Biochemist: The target is a thioesterase domain-containing protein from the Microgenomates group: MISICHSRTLAENWQISQNLAMLLELSPMSSIKERLAELEQKELLVESTEKYTIETNIDPYGQHLHHTGSLKLFEKVRTHIFEEHGMPAKMMAEEHGLWGFVYEISVRYSGQIAKGAEVEVTSRIFLSRPALLSFHQTINIDGQDLVEAIVGVALVNRDGKPVIIPDWILNNLRPPESS

The starting design is a 70-residue minibinder: SILERIIKAFEKLEKKAKKEVKKFIKENPNKDAILYFVDPDSGARLYVEIKNGKVVAHYLSKNFEGLLDE

Co-folded model of the target and the binder:
């Protein structure tokens, strides 16, 4: 098994693997798949699909959704899901003193998304630890996932410390008659 | 925002890696590889998957777990 690693500069210490299959076991793609398998064992709070036309966060050449624009779209969707469940960010901050904090993020980009494309953004929200909501989010076209992310979000209080997710938040996310 | 900081770190890492990826592909046409880059200051990580001399995917990750533990 051969891995490629760099210390302080990108050019100094890398190696090229001739066995791609063995390296894929060490890649973030393996990490995302492994993390998703763990998440599938946790309580699923929300599963949602939203449709968007890609009109903003376009690359400098005006042709495609910028790679980092995908992360902004995912954040917009997360905010929208909370708002639809009675938890707009302003209320969370002003009335409850709680803010979302991205605790971890892994994202895989495997295809470009043209300006003007109609995409589906899927989101699954898991209670992965008592203080952590983990989001599995994808952008797909015609069923093909072009961007896939796992985003861990903690809620922090006014002191910047993470809190255990309050039951009222969990209950707002859960379906009303399926416990 | 935290997400804007993550985005800036990823963009910085991608920019620095671009020259090395181009060099690798020029010197190794039609080869398969995974190239790995890390920014030691932020801990952001980039993997670039190359098949038959073309970039077919890239992966970015950043973990802030140590930040919350401090």
């Amino acid at each position: 098994m051969i891995s490629i690693c760099h210390s302080r500069t990108l050019a100094e210490n890398w190696q090229i693997s001739q066995n791609l299959a063995m390296l894929l076991e060490l890649s973030p793609m393996s990490s995302i798949k492994e993390r998703l398998a763990e998440l599938e064992q946790k309580e699923l709070l929300v599963e949602s699909t939203e449709k968007y036309t890609i009109e903003t966060n376009i690359d400098p050449y005006g042709q495609h959704l910028h790679h980092t624009g995908s992360l902004k779209l995912f954040e917009k969707v997360r905010t929208h899901i909370f708002e639809e469940h009675g938890m707009p960010a302003k209320m969370m901050a002003e009335e409850h003193g709680l803010w979302g904090f991205v605790y971890e993020i892994s994202v895989r980009y495997s295809g470009q998304i043209a300006k003007g494309a109609e995409v589906e953004v899927t989101s699954r929200i898991f209670l992965s630890r008592p203080a952590l909501l983990s989001f599995h989010q994808t952008i797909n076209i015609d069923g093909q996932d072009l961007v896939e992310a796992i985003v861990g979000v903690a809620l922090v209080n006014r002191d910047g410390k993470p809190v255990i997710i309050p039951d009222w938040i969990l209950n707002n996310l859960r379906p009303p008659e399926s416990s | 925002s935290i997400l804007e900081r993550i985005i800036k770190a990823f963009e910085k890492l991608e920019k620095k890696a671009k020259k090395e990826v181009k060099k690798f592909i020029k010197e190794n046409p039609n080869k398969d590889a995974i190239l790995y880059f890390v920014d030691p200051d932020s801990g952001a990580r980039l993997y670039v998957e190359i098949k038959n001399g073309k970039v077919v995917a890239h992966y970015l990750s950043k973990n802030f777990e140590g930040l919350l533990d401090e």

Where do they meet?

Structural biologist: The binder's helix lies against target Thr68, Leu71 and Ile105, while its third strand pairs with the target strand running from Tyr103 to Tyr109. All structures and binding effects here are computed predictions, not laboratory measurements.

Biochemist: The first candidate is Phe10Tyr, in the binder's helix. What happens?

Structural biologist: It is predicted to impair binding. Phe10 rests against target Leu71 and Ile105, whereas the tyrosine variant has no reliable placement. A hydroxyl probably suits that greasy patch poorly.

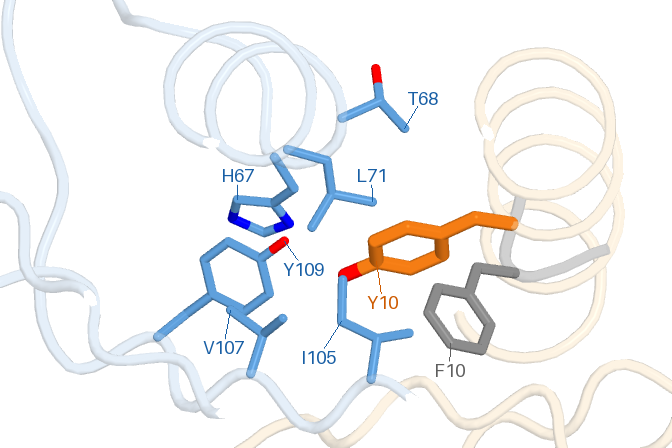
Phe10Tyr near target Leu71 and Ile105, with the old side chain gray, the new one orange and target residues blue. In every panel, a dashed line is a polar contact in that particular model; the text counts only contacts that most of the models share.

Biochemist: And Tyr59Glu, in the third strand?

Structural biologist: It comes out far ahead in the prediction and becomes the baseline. Tyrosine touches target Pro28 and Met29 and hydrogen-bonds to Arg108. Glutamate lies against target Arg108 and Ile32, hydrogen-bonding to the latter's backbone. The binder shifts, and its His58 loses a hydrogen bond to target His67. A slimmer, negative side chain may fit better beside the arginine.

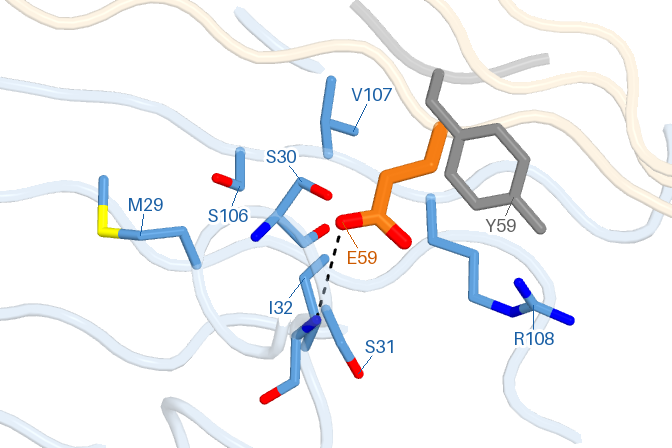
Tyr59Glu with target Met29, Ile32 and Arg108.

Biochemist: What about Glu20Asp, in the helix?

Structural biologist: Predicted binding is about the same, so the baseline stands. Glu20 has no consistent partner here, and aspartate only grazes target Gln18 as the binder shifts. Little seems at stake.

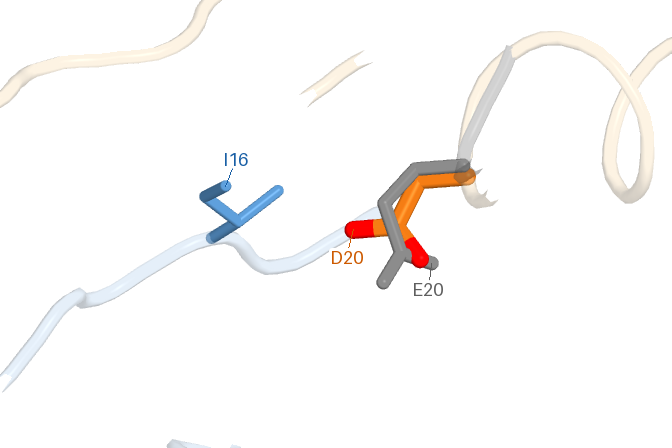
Glu20Asp near target Ile16, with the old binder overlaid on the new pose.

Biochemist: How does His58Ile fare in the third strand?

Structural biologist: It is predicted to stabilize the complex and is carried forward. Both residues pack against target Tyr109 and pair with its backbone, though isoleucine gives up contact with target His67 as the pose adjusts. Its branched, nonpolar side chain favors strands, which may explain the gain.

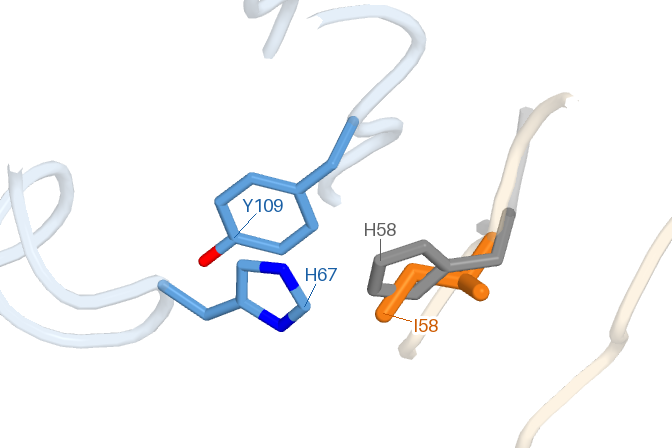
His58Ile beside target His67 and Tyr109.

Biochemist: And Glu14Phe, in the helix?

Structural biologist: That is expected to reduce affinity sharply, so glutamate stays. The ring packs against target His67, which glutamate only brushes, but the binder moves and its Leu68 loses target Leu132. The added bulk may disturb the wider fit.

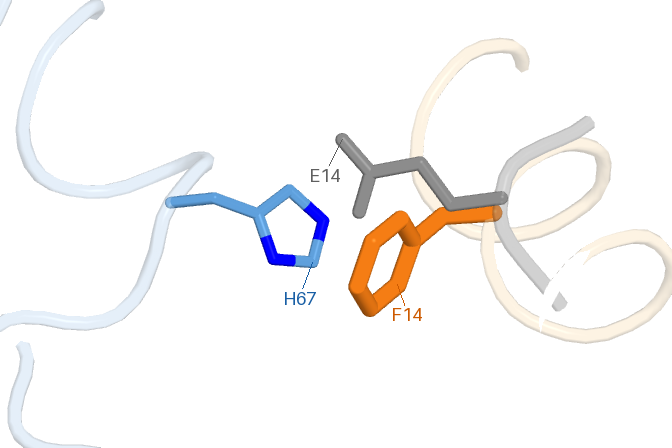
Glu14Phe beside target His67.

Biochemist: Suppose Phe10Met, Ala33His, Glu59Asn and Phe64Tyr come together, across the helix and the first and third strands?

Structural biologist: The candidate falls far behind in the prediction, with no dependable pose. In the baseline, Phe10 contacts target Leu71 and Ile105, Ala33 skims target Ser7, Glu59 meets target Ile32 and Arg108, and Phe64 pairs with target Tyr103. No single mutation can be blamed.

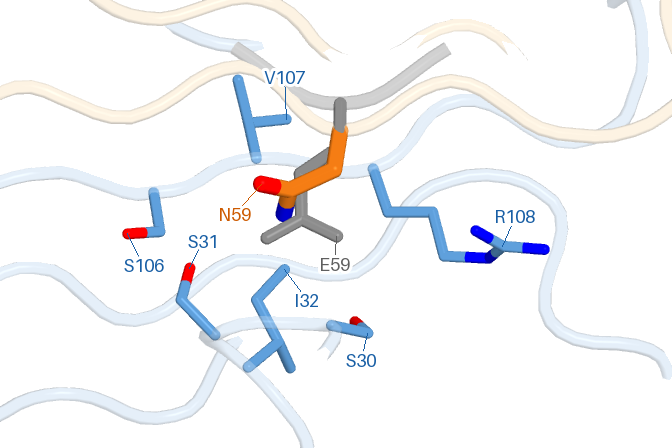
Glu59Asn near target Ile32 and Arg108, with the variant overlaid on the earlier design's pose.

Biochemist: What does Glu65Asp do in the binder's tail loop?

Structural biologist: It leaves predicted binding essentially unchanged and is not kept. Glu65 has a backbone hydrogen bond to target Tyr103 and a salt bridge to Arg129, but sits near the target's negative Glu104. The shorter aspartate has no lasting contact, so lost attraction and relieved repulsion may cancel.

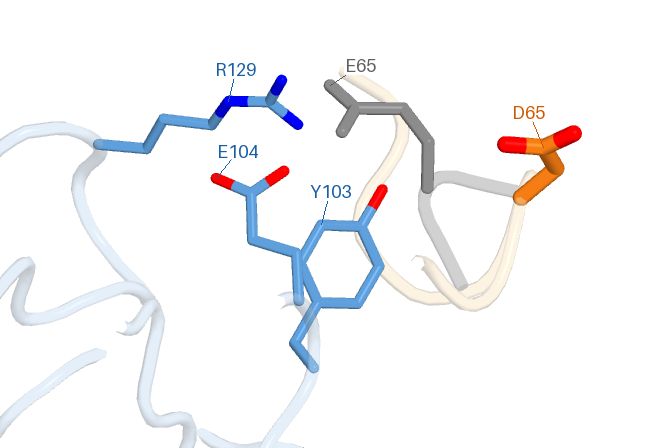
Glu65Asp with target Tyr103, Glu104 and Arg129.

Biochemist: And Glu59Tyr, restoring the original residue?

Structural biologist: It is predicted to destabilize the complex severely. Glutamate sits against target Ile32 and Arg108, while tyrosine leaves the binder without a convincing placement. Both directions of this swap favor glutamate.

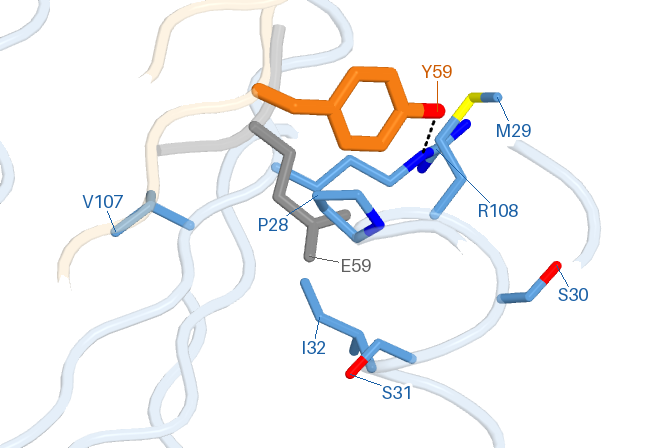
Glu59Tyr among target Pro28, Ile32 and Arg108.

Biochemist: What about reversing a loop charge with Asp41Lys?

Structural biologist: This is predicted to boost binding, giving a new baseline. Aspartate has no steady partner and lysine just reaches target Met1, while binder Leu3 gains contact with target Leu71. These small changes don't clearly explain the result.

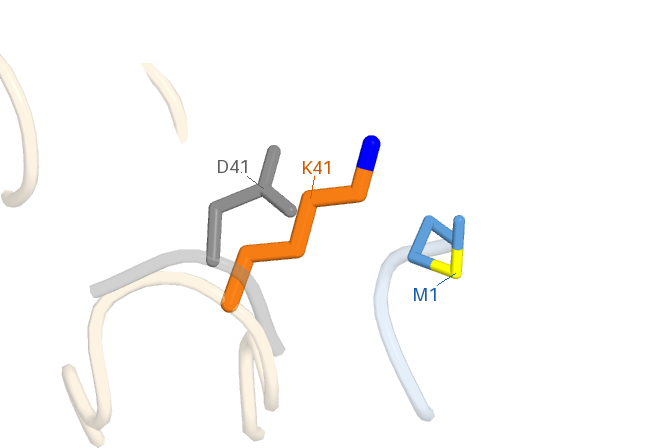
Asp41Lys near target Met1.

Biochemist: And Leu35Thr, in the first strand?

Structural biologist: It comes out behind in the prediction. Leucine's faint contact with target Ser7 disappears, the pose shifts, and binder Leu68 replaces Phe64 against target Phe101. Leucine may help support the binder's own fold, though the contacts cannot establish that.

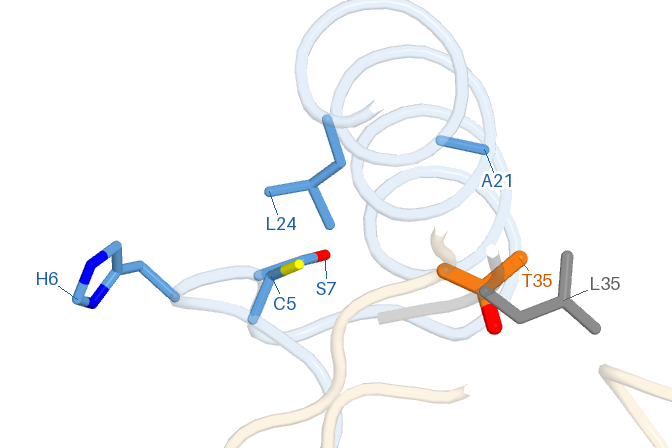
Leu35Thr near target Cys5, His6 and Ser7.

Biochemist: How about Phe37Trp, Arg45His, Ala57Tyr and Ile58Leu together, across the binder's sheet?

Structural biologist: They are predicted to diminish binding greatly, and no trustworthy pose emerges. Beforehand, Phe37, Ala57 and Ile58 touch target Ile4, Ser110 and Tyr109 respectively, while Arg45 has no regular partner. The larger rings could crowd the interface, but the effects are inseparable.

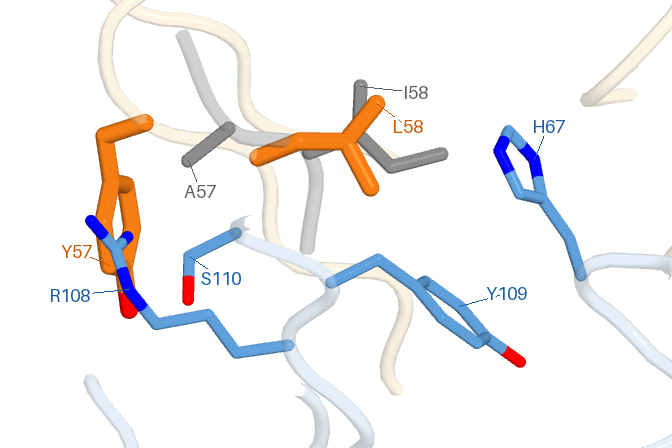
Ile58Leu and Ala57Tyr near target Tyr109 and Ser110, with the variant overlaid on the earlier design's pose.

Biochemist: And Leu68Phe, in the tail?

Structural biologist: It comes out about level in the prediction, so leucine stays. The ring keeps leucine's contacts with target Tyr103 and Pro162 and adds Arg129, Ala131 and Leu132. Touching more surface need not help.

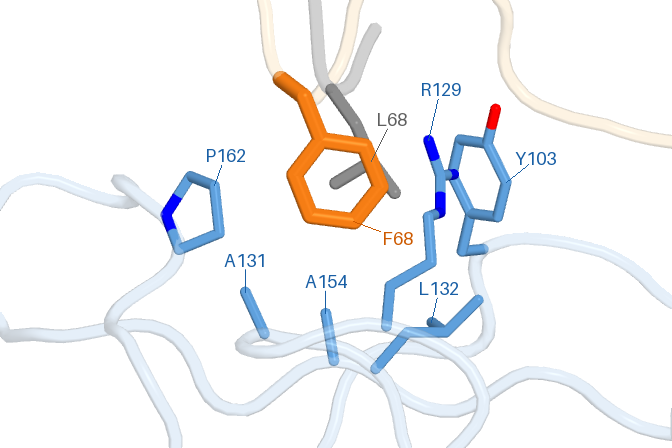
Leu68Phe among target Tyr103, Arg129, Leu132 and Pro162.

Biochemist: What happens with Asn63Arg, in the third strand?

Structural biologist: It is expected to enhance affinity and joins the baseline. Asparagine simply rests against target Glu104. Arginine forms a salt bridge with it, hydrogen-bonds to the target's Pro28 backbone and lies along Met29 and Tyr103. Length and positive charge both plausibly help. In the shifted pose, binder Phe37 also meets target Ile2.

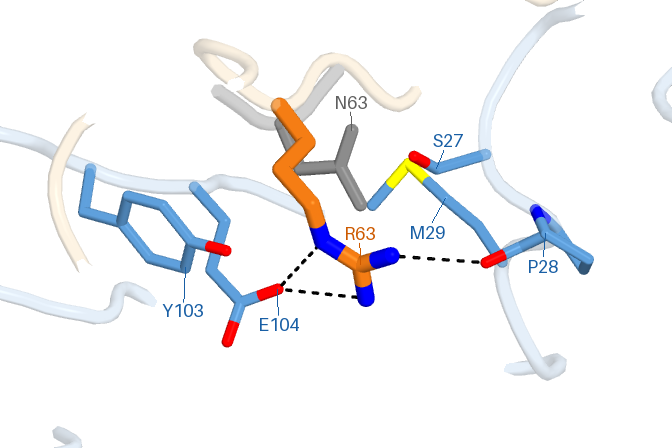
Asn63Arg with target Pro28, Met29, Tyr103 and Glu104.

Biochemist: And Arg63Met at the same position?

Structural biologist: Methionine is predicted to impair binding, so arginine remains. It still touches target Met29 and Glu104, but loses the salt bridge, the hydrogen bond and target Tyr103. The binder's helix also slips off target Ile2 and Ile4. Length alone appears insufficient.

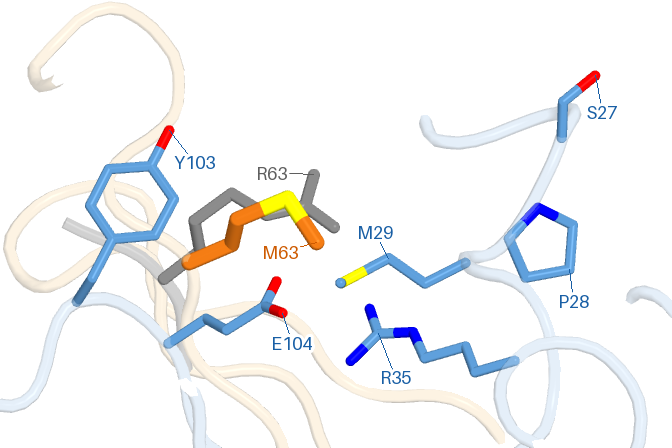
Arg63Met with target Pro28, Met29 and Glu104.

Biochemist: What about Leu13Val, in the helix?

Structural biologist: The prediction hardly moves, and leucine is retained. The shorter valine scarcely reaches target Ile2, which leucine packs against, and binder Glu11 loses target His66. Neither contact seems crucial.

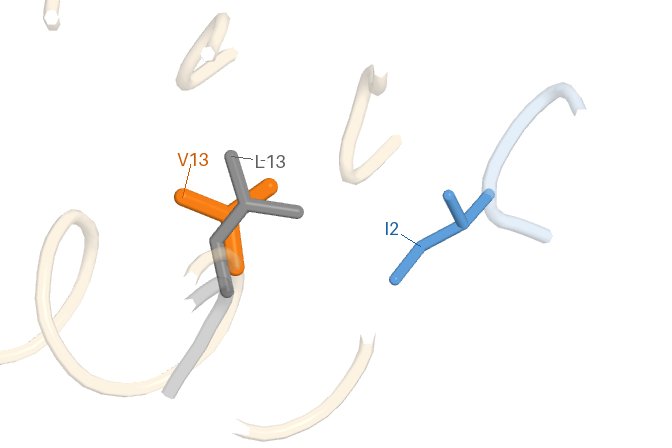
Leu13Val beside target Ile2.

Biochemist: And Ile2Thr, Val38Glu, Ser61Tyr and Leu68Phe combined, spanning helix, sheet and tail?

Structural biologist: Together they are predicted to improve binding and become the baseline. Thr2 keeps isoleucine's contact with target Phe101 and adds a hydrogen bond to the target's Val102 backbone. Glu38 preserves backbone pairing with target Ser3 but loses Leu24. Tyr61 keeps target Ser106 and trades Met29 for a hydrogen bond to Glu104. Phe68 retains target Tyr103 and Pro162 but loses Arg129 and Leu132.

The pose shifts, and binder Arg63 loses its salt bridge. The new hydrogen bonds may compensate, but no mutation earns individual credit, and Leu68Phe alone is neutral in the earlier background.

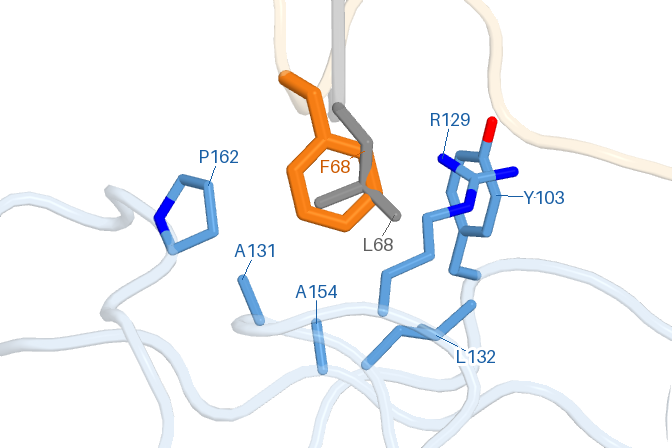
Leu68Phe with target Tyr103, Arg129, Leu132 and Pro162.

Biochemist: What does Glu38Gln do in the first strand?

Structural biologist: Expected affinity is much the same, so glutamate stays. Backbone pairing with target Ser3 fades, and binder Glu14 gains contact with target His67 as Ile58 loses it. The charge at position 38 seems dispensable.

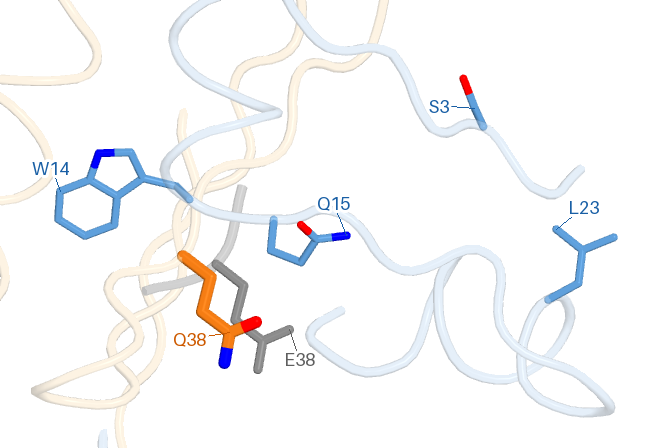
Glu38Gln near target Ser3, Trp14 and Gln15.

Biochemist: Which design is best overall?

Structural biologist: The one carrying Ile2Thr, Val38Glu, Asp41Lys, His58Ile, Tyr59Glu, Ser61Tyr, Asn63Arg and Leu68Phe. It comes out far ahead of the start in the prediction, with a confidently modelled interface.

Its sequence is: STLERIIKAFEKLEKKAKKEVKKFIKENPNKDAILYFEDPKSGARLYVEIKNGKVVAIELYKRFEGLFDE

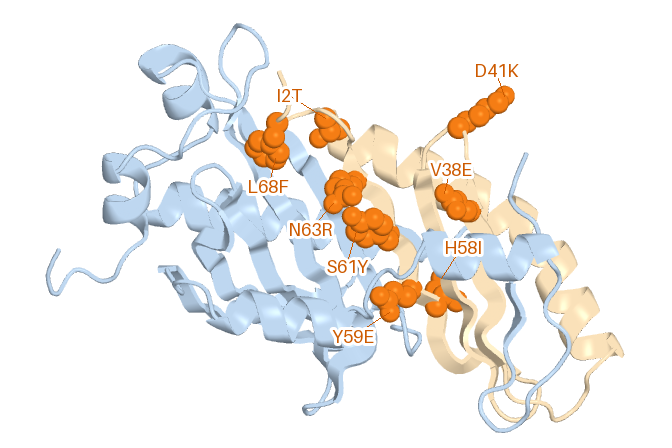
The final complex, with the target pale blue, the binder pale orange and side chains that differ from the start as orange spheres.

Biochemist: So what does this target want from a binder?

Structural biologist: The predictions favor a strand whose backbone, at binder positions 58, 60, 62 and 64, pairs with target Tyr109, Val107, Ile105 and Tyr103. Along it, they prefer branched, nonpolar isoleucine at 58, glutamate at 59 near target Ile32 and Arg108, and long, positive arginine at 63 near target Glu104. Beside it, binder Leu3, Ile6, Ile7 and Phe10 cover target Leu71 and Ile105 with nonpolar side chains.

Lysine at binder position 41 is favored for unclear reasons, while Thr2 and Tyr61 have support only as part of a combination. Binder positions 13, 20, 38, 65 and 68 tolerate conservative swaps. The predictions argue against tyrosine at 10 or 59, phenylalanine at 14, threonine at 35 and methionine at 63.